A tyrosine in a loop of CutA, a divalent-cation tolerance protein from Pseudomonadota, sits where the binding loops of a nanobody converge. All structures and binding changes here come from computation, not experiment.

CutA: MSGLVTLYVTCADHAEAESIARHLVAQHLAACANIWGGITSVYRWQGGIETGREVALLLKTRADLIDEASAAIRARHSYDVPCIVAWPIVGGDGDYCDWVAAETRKG

Starting nanobody: EVQLVESGGGLVQTGGSLRLSCTASGSISIFLRMGWYRQVPGTQYELVAGITRKGNEIYEDSVKGRFTISRDNAKNTLYLQMNSLKPEDTGMYYCAGLIKRGNNDSWGQGTQVTVSS

Modelled complex:
């Protein structure tokens, strides 16, 4: 295992996703982020099923930073209960993985 | 059901200032986020500035440092202080609020801001 994860986050729009991404990278809580627009979300809300348009945010970071990164994301996220989940990176390009580890060291 | 009404737009010279107000017909505490949007001609609305219920502020890069968003829950009003205005800031500005995931649930009718050179 690489010791790395992708954090998958859904956001209300691109502006929110980019704001969160910039903050996490600046704080060395993630090495980089990818932002995908145009996702359709289907979810239960107040007794009904709703459809909304959202933006996906994918952050690369160390597995031991999941809790700290999630707390930072939650603090900045507009939603009360945002989607924040981790997907393990089972392997990858060695130089890239080393770079992710290096960019997420700040103390 | 909550209605939003913008005011404070107008004509101003480059370098000038305007303060936009957005007054709600009910409590703005229901919104997870409120924001000021500007419509890209012929396409979609883009967020100029937003403020979450938690107090976090989001700004478009082109207005960072010049615009300040704020809200007053007691007055059910959202504000946008616009300083150092440029001609490219010209546009129709809309107030909107998000109650649930995804799309804004409430929109105002807009207020025109025109910045002359």
């Amino acid at each position: 295992m690489s010791g790395l994860v992708t954090l998958y986050v859904t956001c209300a729009d691109h502006a929110e996703a980019e704001s969160i991404a910039r903050h996490l990278v600046a704080q060395h809580l993630a090495a980089c982020a990818n932002i995908w627009g145009g996702i359709t979300s289907v979810y239960r809300w107040q007794g009904g099923i709703e459809t909304g348009r959202e933006v996906a945010l994918l952050l690369k970071t160390r597995a031991d930073l999941i809790d700290e990164a999630s707390a930072a994301i939650r603090a900045r996220h507009s939603y009360d209960v945002p989607c924040i989940v981790a997907w393990p990176i089972v392997g990858g390009d060695g130089d890239y993985c080393d770079w992710v580890a290096a960019e997420t060291r700040k103390g | 059901e909550v209605q939003l009404v913008e005011s404070g737009g107008g004509l101003v010279q480059t370098g000038g200032s305007l303060r936009l107000s957005c007054t709600a017909s009910g409590s703005i505490s229901i919104f997870l986020r409120m924001g000021w949007y500007r419509q890209v001609p012929g396409t979609q609305y883009e967020l100029v500035a937003g403020i979450t219920r938690k107090g976090n502020e989001i700004y478009e890069d082109s207005v960072k440092g010049r615009f300040t968003i704020s809200r007053d829950n007691a007055k059910n009003t959202l504000y946008l202080q616009m300083n150092s205005l440029k001609p490219e800031d010209t546009g129709m500005y809309y107030c909107a609020g998000l109650i649930k995931r995804g799309n804004n649930d409430s929109w105002g009718q807009g207020t025109q801001v025109t910045v002359s050179s």

Numbering is sequential along each chain, and residues are the nanobody's unless assigned to CutA. Initially, Leu32, Lys54, Arg101 and Gly102 meet that tyrosine, CutA's Tyr79.

## Arginine at 54 and 103

What comes of changing leucine 32 to alanine, lysine 54 to arginine, arginine 101 to histidine and asparagine 103 to arginine? Computed binding falls far below the start. Leu32, Lys54 and Arg101 all touched CutA's Tyr79, but the candidate cannot be placed reliably, so its contacts are unknown.

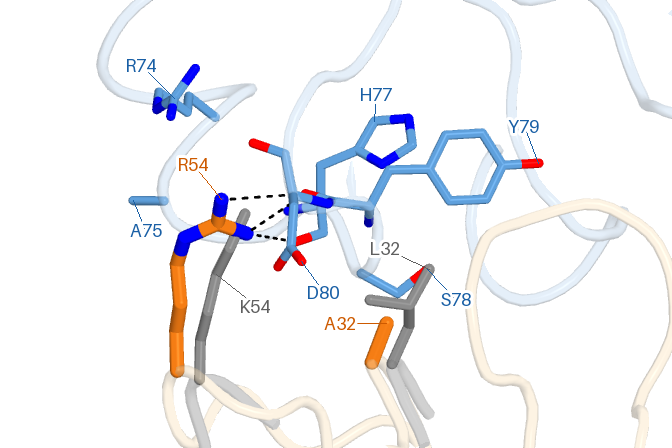
Lysine 54 to arginine and leucine 32 to alanine, old side chains gray and new orange, with CutA's His77 and Tyr79 in blue. Each close-up shows one of several predicted models, with close polar atoms joined by dashes; the text counts only contacts that most of the models share.

## Tyrosine at 100

How about leucine 32 to isoleucine, lysine 100 to tyrosine and asparagine 103 to glutamate? This candidate is predicted to bind more tightly and becomes the running best.

Lys100 lay against CutA's Trp45 and Glu50, whereas Tyr100 meets its Tyr43 and Trp45, plausibly a better match of ring against rings. Ile32 keeps CutA's Tyr79 and adds its Ser78. Glu103 rests on CutA's oppositely charged Arg53, which asparagine only grazed. Together, these changes seem to outweigh losing Ile99's packing on CutA's Trp45 and Arg101's backbone hydrogen bond to its Tyr43.

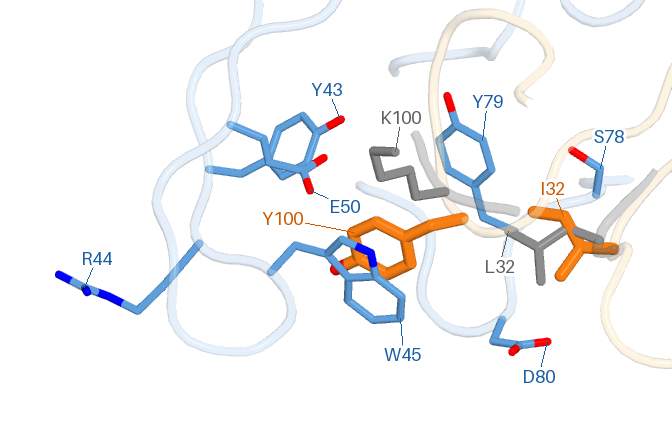
Lysine 100 to tyrosine and leucine 32 to isoleucine, with CutA's Tyr43, Trp45 and Tyr79.

## Smaller side chains

Does it help to change arginine 33 to serine, lysine 54 to glycine and isoleucine 58 to valine? It is expected to hurt badly. No dependable pose emerges, but serine cannot keep Arg33's salt bridge to CutA's Asp13, and glycine has no side chain to reach the target's backbone.

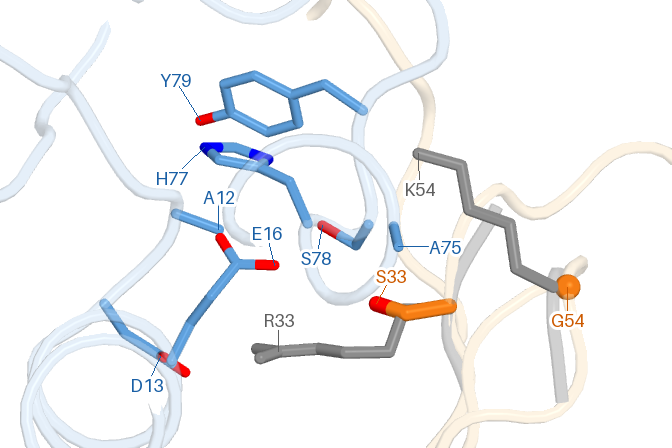
Lysine 54 to glycine and arginine 33 to serine, overlaid on the earlier pose by CutA's Asp13 and His77.

## Swapping neighbors

What about tyrosine 100 to arginine, arginine 101 to tyrosine and glycine 102 to aspartate? Computed binding drops steeply. The old residues fitted CutA's Tyr43, Trp45 and Tyr79; their replacements may not, though their placement is uncertain.

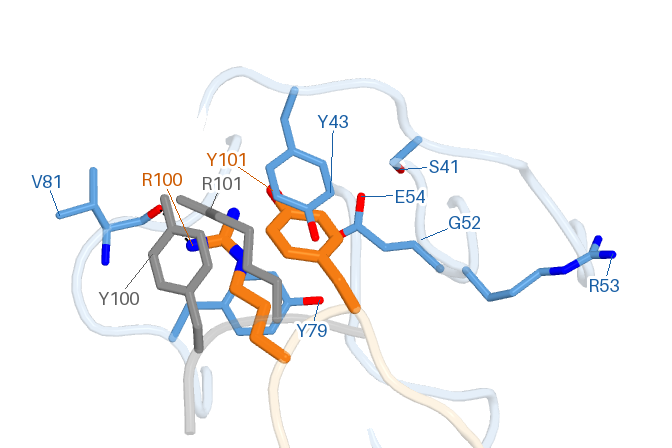
Arginine 101 to tyrosine and tyrosine 100 to arginine, with CutA's Tyr43 and Tyr79.

## Glutamate at 99

How do isoleucine 32 to alanine, isoleucine 99 to glutamate, tyrosine 100 to phenylalanine and arginine 101 to histidine fare? They make a much poorer predicted binder. Phe100 and His101 keep their predecessors' partners, but Ala32 loses CutA's Tyr79 and Glu99 finds no lasting contact. Lost packing may contribute.

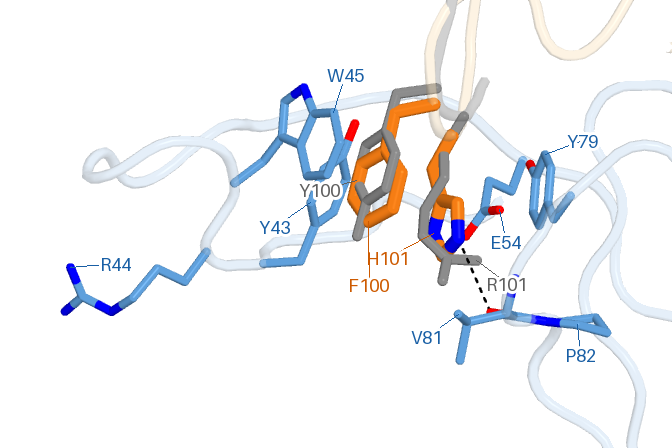
Arginine 101 to histidine and tyrosine 100 to phenylalanine, with CutA's Tyr43 and Trp45.

## Lysine at 100

What follows from isoleucine 32 to leucine, glutamate 57 to isoleucine, tyrosine 100 to lysine and glutamate 103 to asparagine? Computed binding goes down. The restored starting residues give up packing against CutA's Ser78, Tyr43 and Arg53. Position 57 stays off the target, making those reversions the likelier cause.

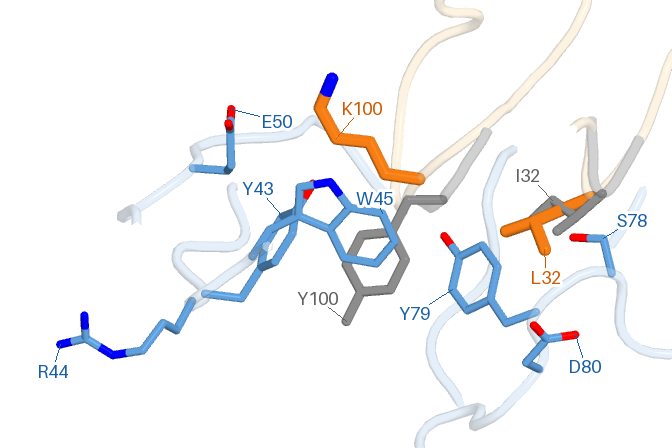
Tyrosine 100 to lysine and isoleucine 32 to leucine, with CutA's Trp45, Glu50 and Tyr79.

## Adding rings

Is there room to change asparagine 56 to phenylalanine, arginine 101 to phenylalanine and glycine 102 to tryptophan? The set is predicted to be strongly deleterious. The pose is unresolved, but bulk might disrupt the old hydrogen bonds to CutA's Ala75, Val81 and Tyr79.

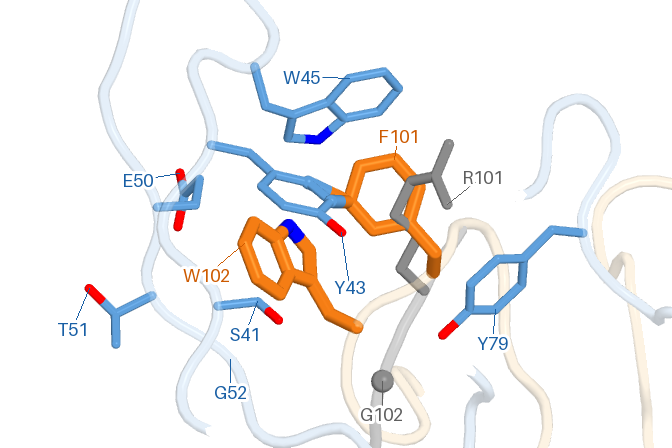
Glycine 102 to tryptophan and arginine 101 to phenylalanine, with CutA's Tyr43 and Tyr79.

## Less positive charge

What happens with arginine 53 to asparagine, isoleucine 58 to glycine, arginine 101 to leucine and glycine 102 to aspartate? Predicted binding is far weaker, with no trustworthy pose. Asparagine cannot preserve the salt bridge to CutA's Asp80, nor glycine the side-chain packing on its Ala15 and Ser19.

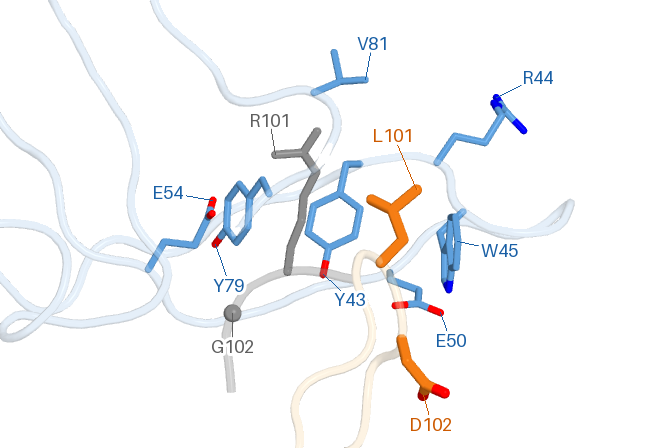
Arginine 101 to leucine and glycine 102 to aspartate, overlaid on the earlier pose by CutA's Tyr43 and Val81.

## Tyrosine at 54

And lysine 54 to tyrosine, isoleucine 58 to valine and glycine 102 to asparagine? Computed binding plunges, and placement is unclear. Lys54 hydrogen-bonded to the backbone of CutA's Arg74, His77 and Tyr79, at a helix end that probably suits a compact positive tip better than a ring.

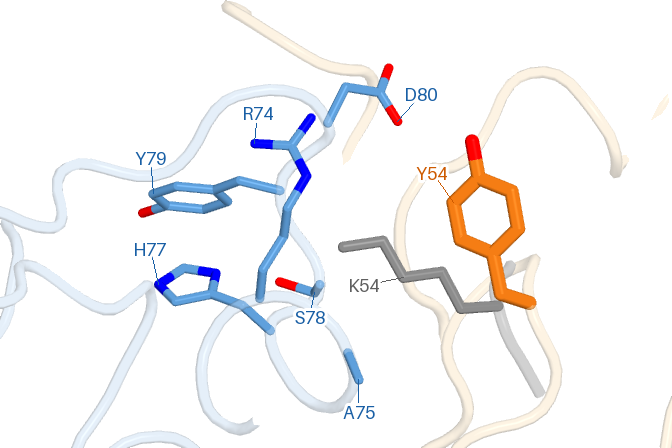
Lysine 54 to tyrosine, overlaid on the earlier pose by CutA's Arg74, His77 and Tyr79.

## Lysine at 101

Can the nanobody take arginine 33 to tyrosine, arginine 101 to lysine and glycine 102 to leucine? It is predicted to bind far more weakly. The new contacts are unknown; position 101 stays positive, but 33 loses the charge that paired with CutA's Asp13.

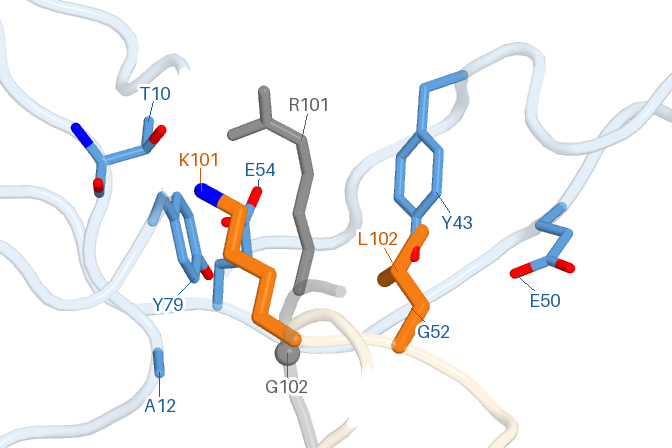
Arginine 101 to lysine and glycine 102 to leucine, overlaid on the earlier pose by CutA's Tyr43 and Tyr79.

## More hydrophobic surface

What do arginine 33 to isoleucine, isoleucine 58 to phenylalanine and isoleucine 99 to tryptophan bring? A far poorer predicted binder results, without a settled pose. Losing the salt bridge to CutA's Asp13 is again a possible cause, as is crowding.

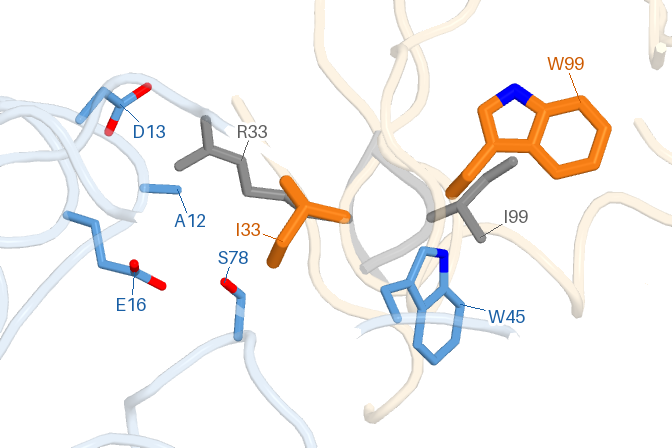
Arginine 33 to isoleucine and isoleucine 99 to tryptophan, overlaid on the earlier pose by CutA's Asp13 and Trp45.

## Reversing a charge

How about lysine 54 to arginine, tyrosine 100 to phenylalanine, arginine 101 to histidine and glutamate 103 to arginine? These substitutions are expected to hurt greatly. Arg103 might repel CutA's Arg53, where glutamate rested, but the geometry is too uncertain to tell.

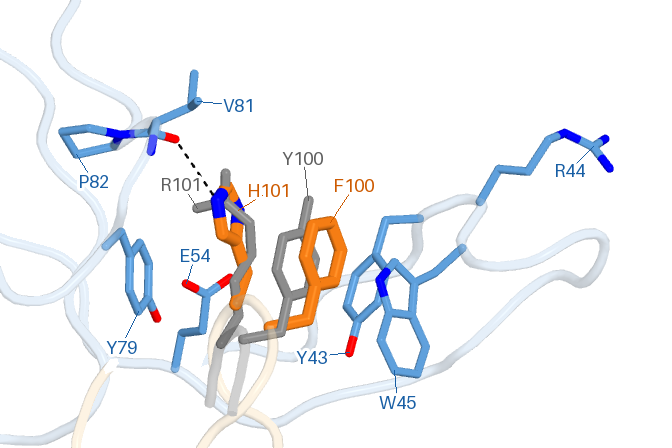
Arginine 101 to histidine and tyrosine 100 to phenylalanine, with CutA's Tyr43 and Val81.

## Paired phenylalanines

Where do isoleucine 32 to alanine, lysine 54 to arginine, tyrosine 100 to phenylalanine and glycine 102 to phenylalanine lead? Computed binding goes sharply down. No convincing complex emerges, perhaps because positions 32, 54 and 102 all engaged CutA's Tyr79.

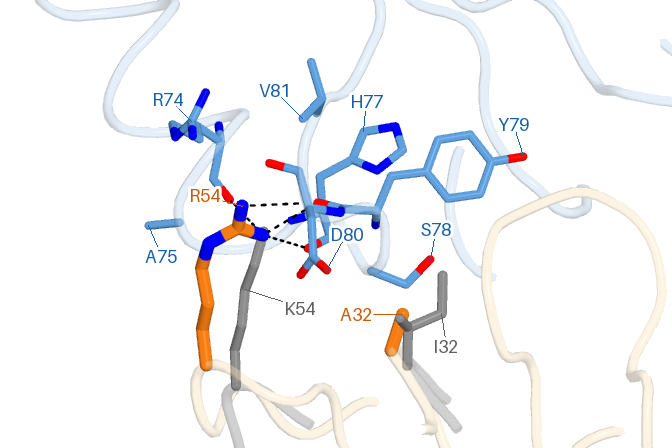
Lysine 54 to arginine and isoleucine 32 to alanine, with CutA's Ser78 and Tyr79.

## Histidine at 33

What of arginine 33 to histidine, lysine 54 to tyrosine, tyrosine 100 to leucine and arginine 101 to methionine? They are predicted to be highly deleterious. The pose is doubtful, but removing positive groups that met CutA's Asp13 and backbone could explain the loss.

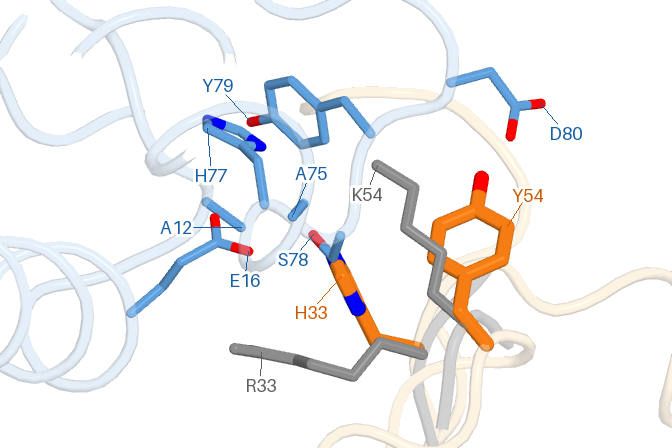
Lysine 54 to tyrosine and arginine 33 to histidine, overlaid on the earlier pose by CutA's Glu16 and His77.

## Rings from 100 to 102

Do serine 29 to aspartate, tyrosine 100 to phenylalanine, arginine 101 to histidine and glycine 102 to phenylalanine help? The candidate is predicted to bind much more weakly. Phe102 keeps the backbone hydrogen bond to CutA's Tyr79 and adds packing against its Ser41, Tyr43, Gly52 and Glu54. Glu103 leaves CutA's Arg53, but the contacts hardly explain so large a fall.

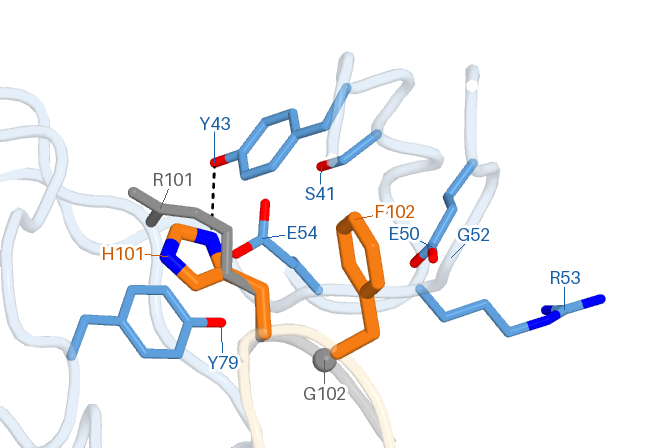
Glycine 102 to phenylalanine and arginine 101 to histidine, with CutA's Ser41, Tyr43 and Glu54.

## Valine and proline

What about threonine 52 to serine, asparagine 56 to valine, isoleucine 99 to leucine and asparagine 104 to proline? Computed binding goes up, and all four join the running best.

Val56 trades a hydrogen bond to the backbone of CutA's Ala75 for packing against its Arg76, whose hydrocarbon stem may suit valine. Ser52 still touches CutA's Ser78, though Ile32 no longer does. Leu99 and Pro104 make no lasting contact, but proline might steady the loop. No single substitution can be credited.

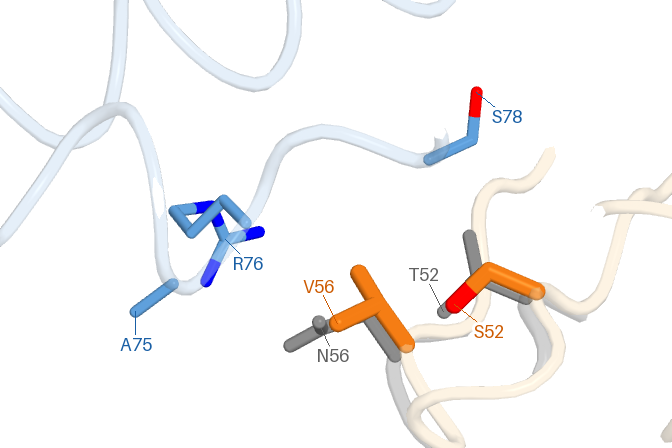
Asparagine 56 to valine and threonine 52 to serine, with CutA's Ala75, Arg76 and Ser78.

## Tryptophan at 100

How do lysine 54 to arginine, isoleucine 58 to phenylalanine, tyrosine 100 to tryptophan and glutamate 103 to aspartate compare? Predicted binding falls far below the running best. Trp100 gains CutA's Val81 and Asp103 forms a salt bridge with its Arg53. However, Arg54 bonds only to the backbone of CutA's His77, losing its Arg74 and Tyr79, which may outweigh the gains.

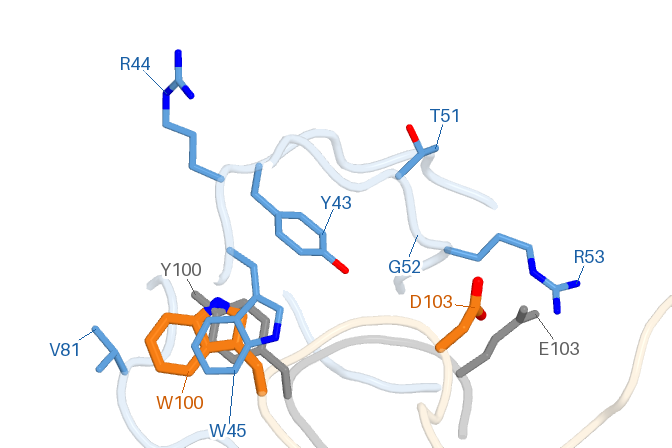
Tyrosine 100 to tryptophan and glutamate 103 to aspartate, with CutA's Trp45, Arg53 and Val81.

## What CutA wants

The best design carries Ile32, Ser52, Val56, Leu99, Tyr100, Glu103 and Pro104. It is a far better predicted binder than the start, with a confidently modelled interface.

Final nanobody: EVQLVESGGGLVQTGGSLRLSCTASGSISIFIRMGWYRQVPGTQYELVAGISRKGVEIYEDSVKGRFTISRDNAKNTLYLQMNSLKPEDTGMYYCAGLLYRGEPDSWGQGTQVTVSS

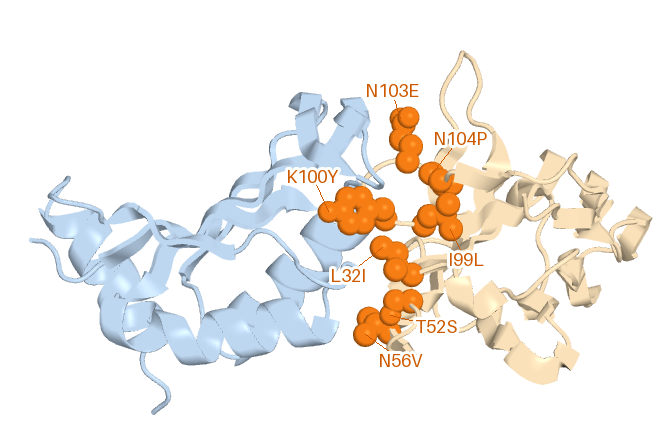
The final complex, with CutA pale blue, the nanobody pale orange and substituted side chains as orange spheres.

The predictions favor surrounding CutA's Tyr79 with a branched hydrophobic residue at 32, lysine at 54, arginine at 101 and glycine at 102. Arginines at 33 and 53 pair with CutA's Asp13 and Asp80. Tyrosine at 100 suits CutA's Tyr43 and Trp45, glutamate at 103 faces its Arg53, and branched side chains at 56 and 58 cover its helices.

They disfavor combinations that remove those positive charges, replace Lys54 even with arginine, or enlarge Gly102, and extra contacts alone do not ensure tighter predicted binding. Because substitutions always came in groups, each positional preference remains an inference.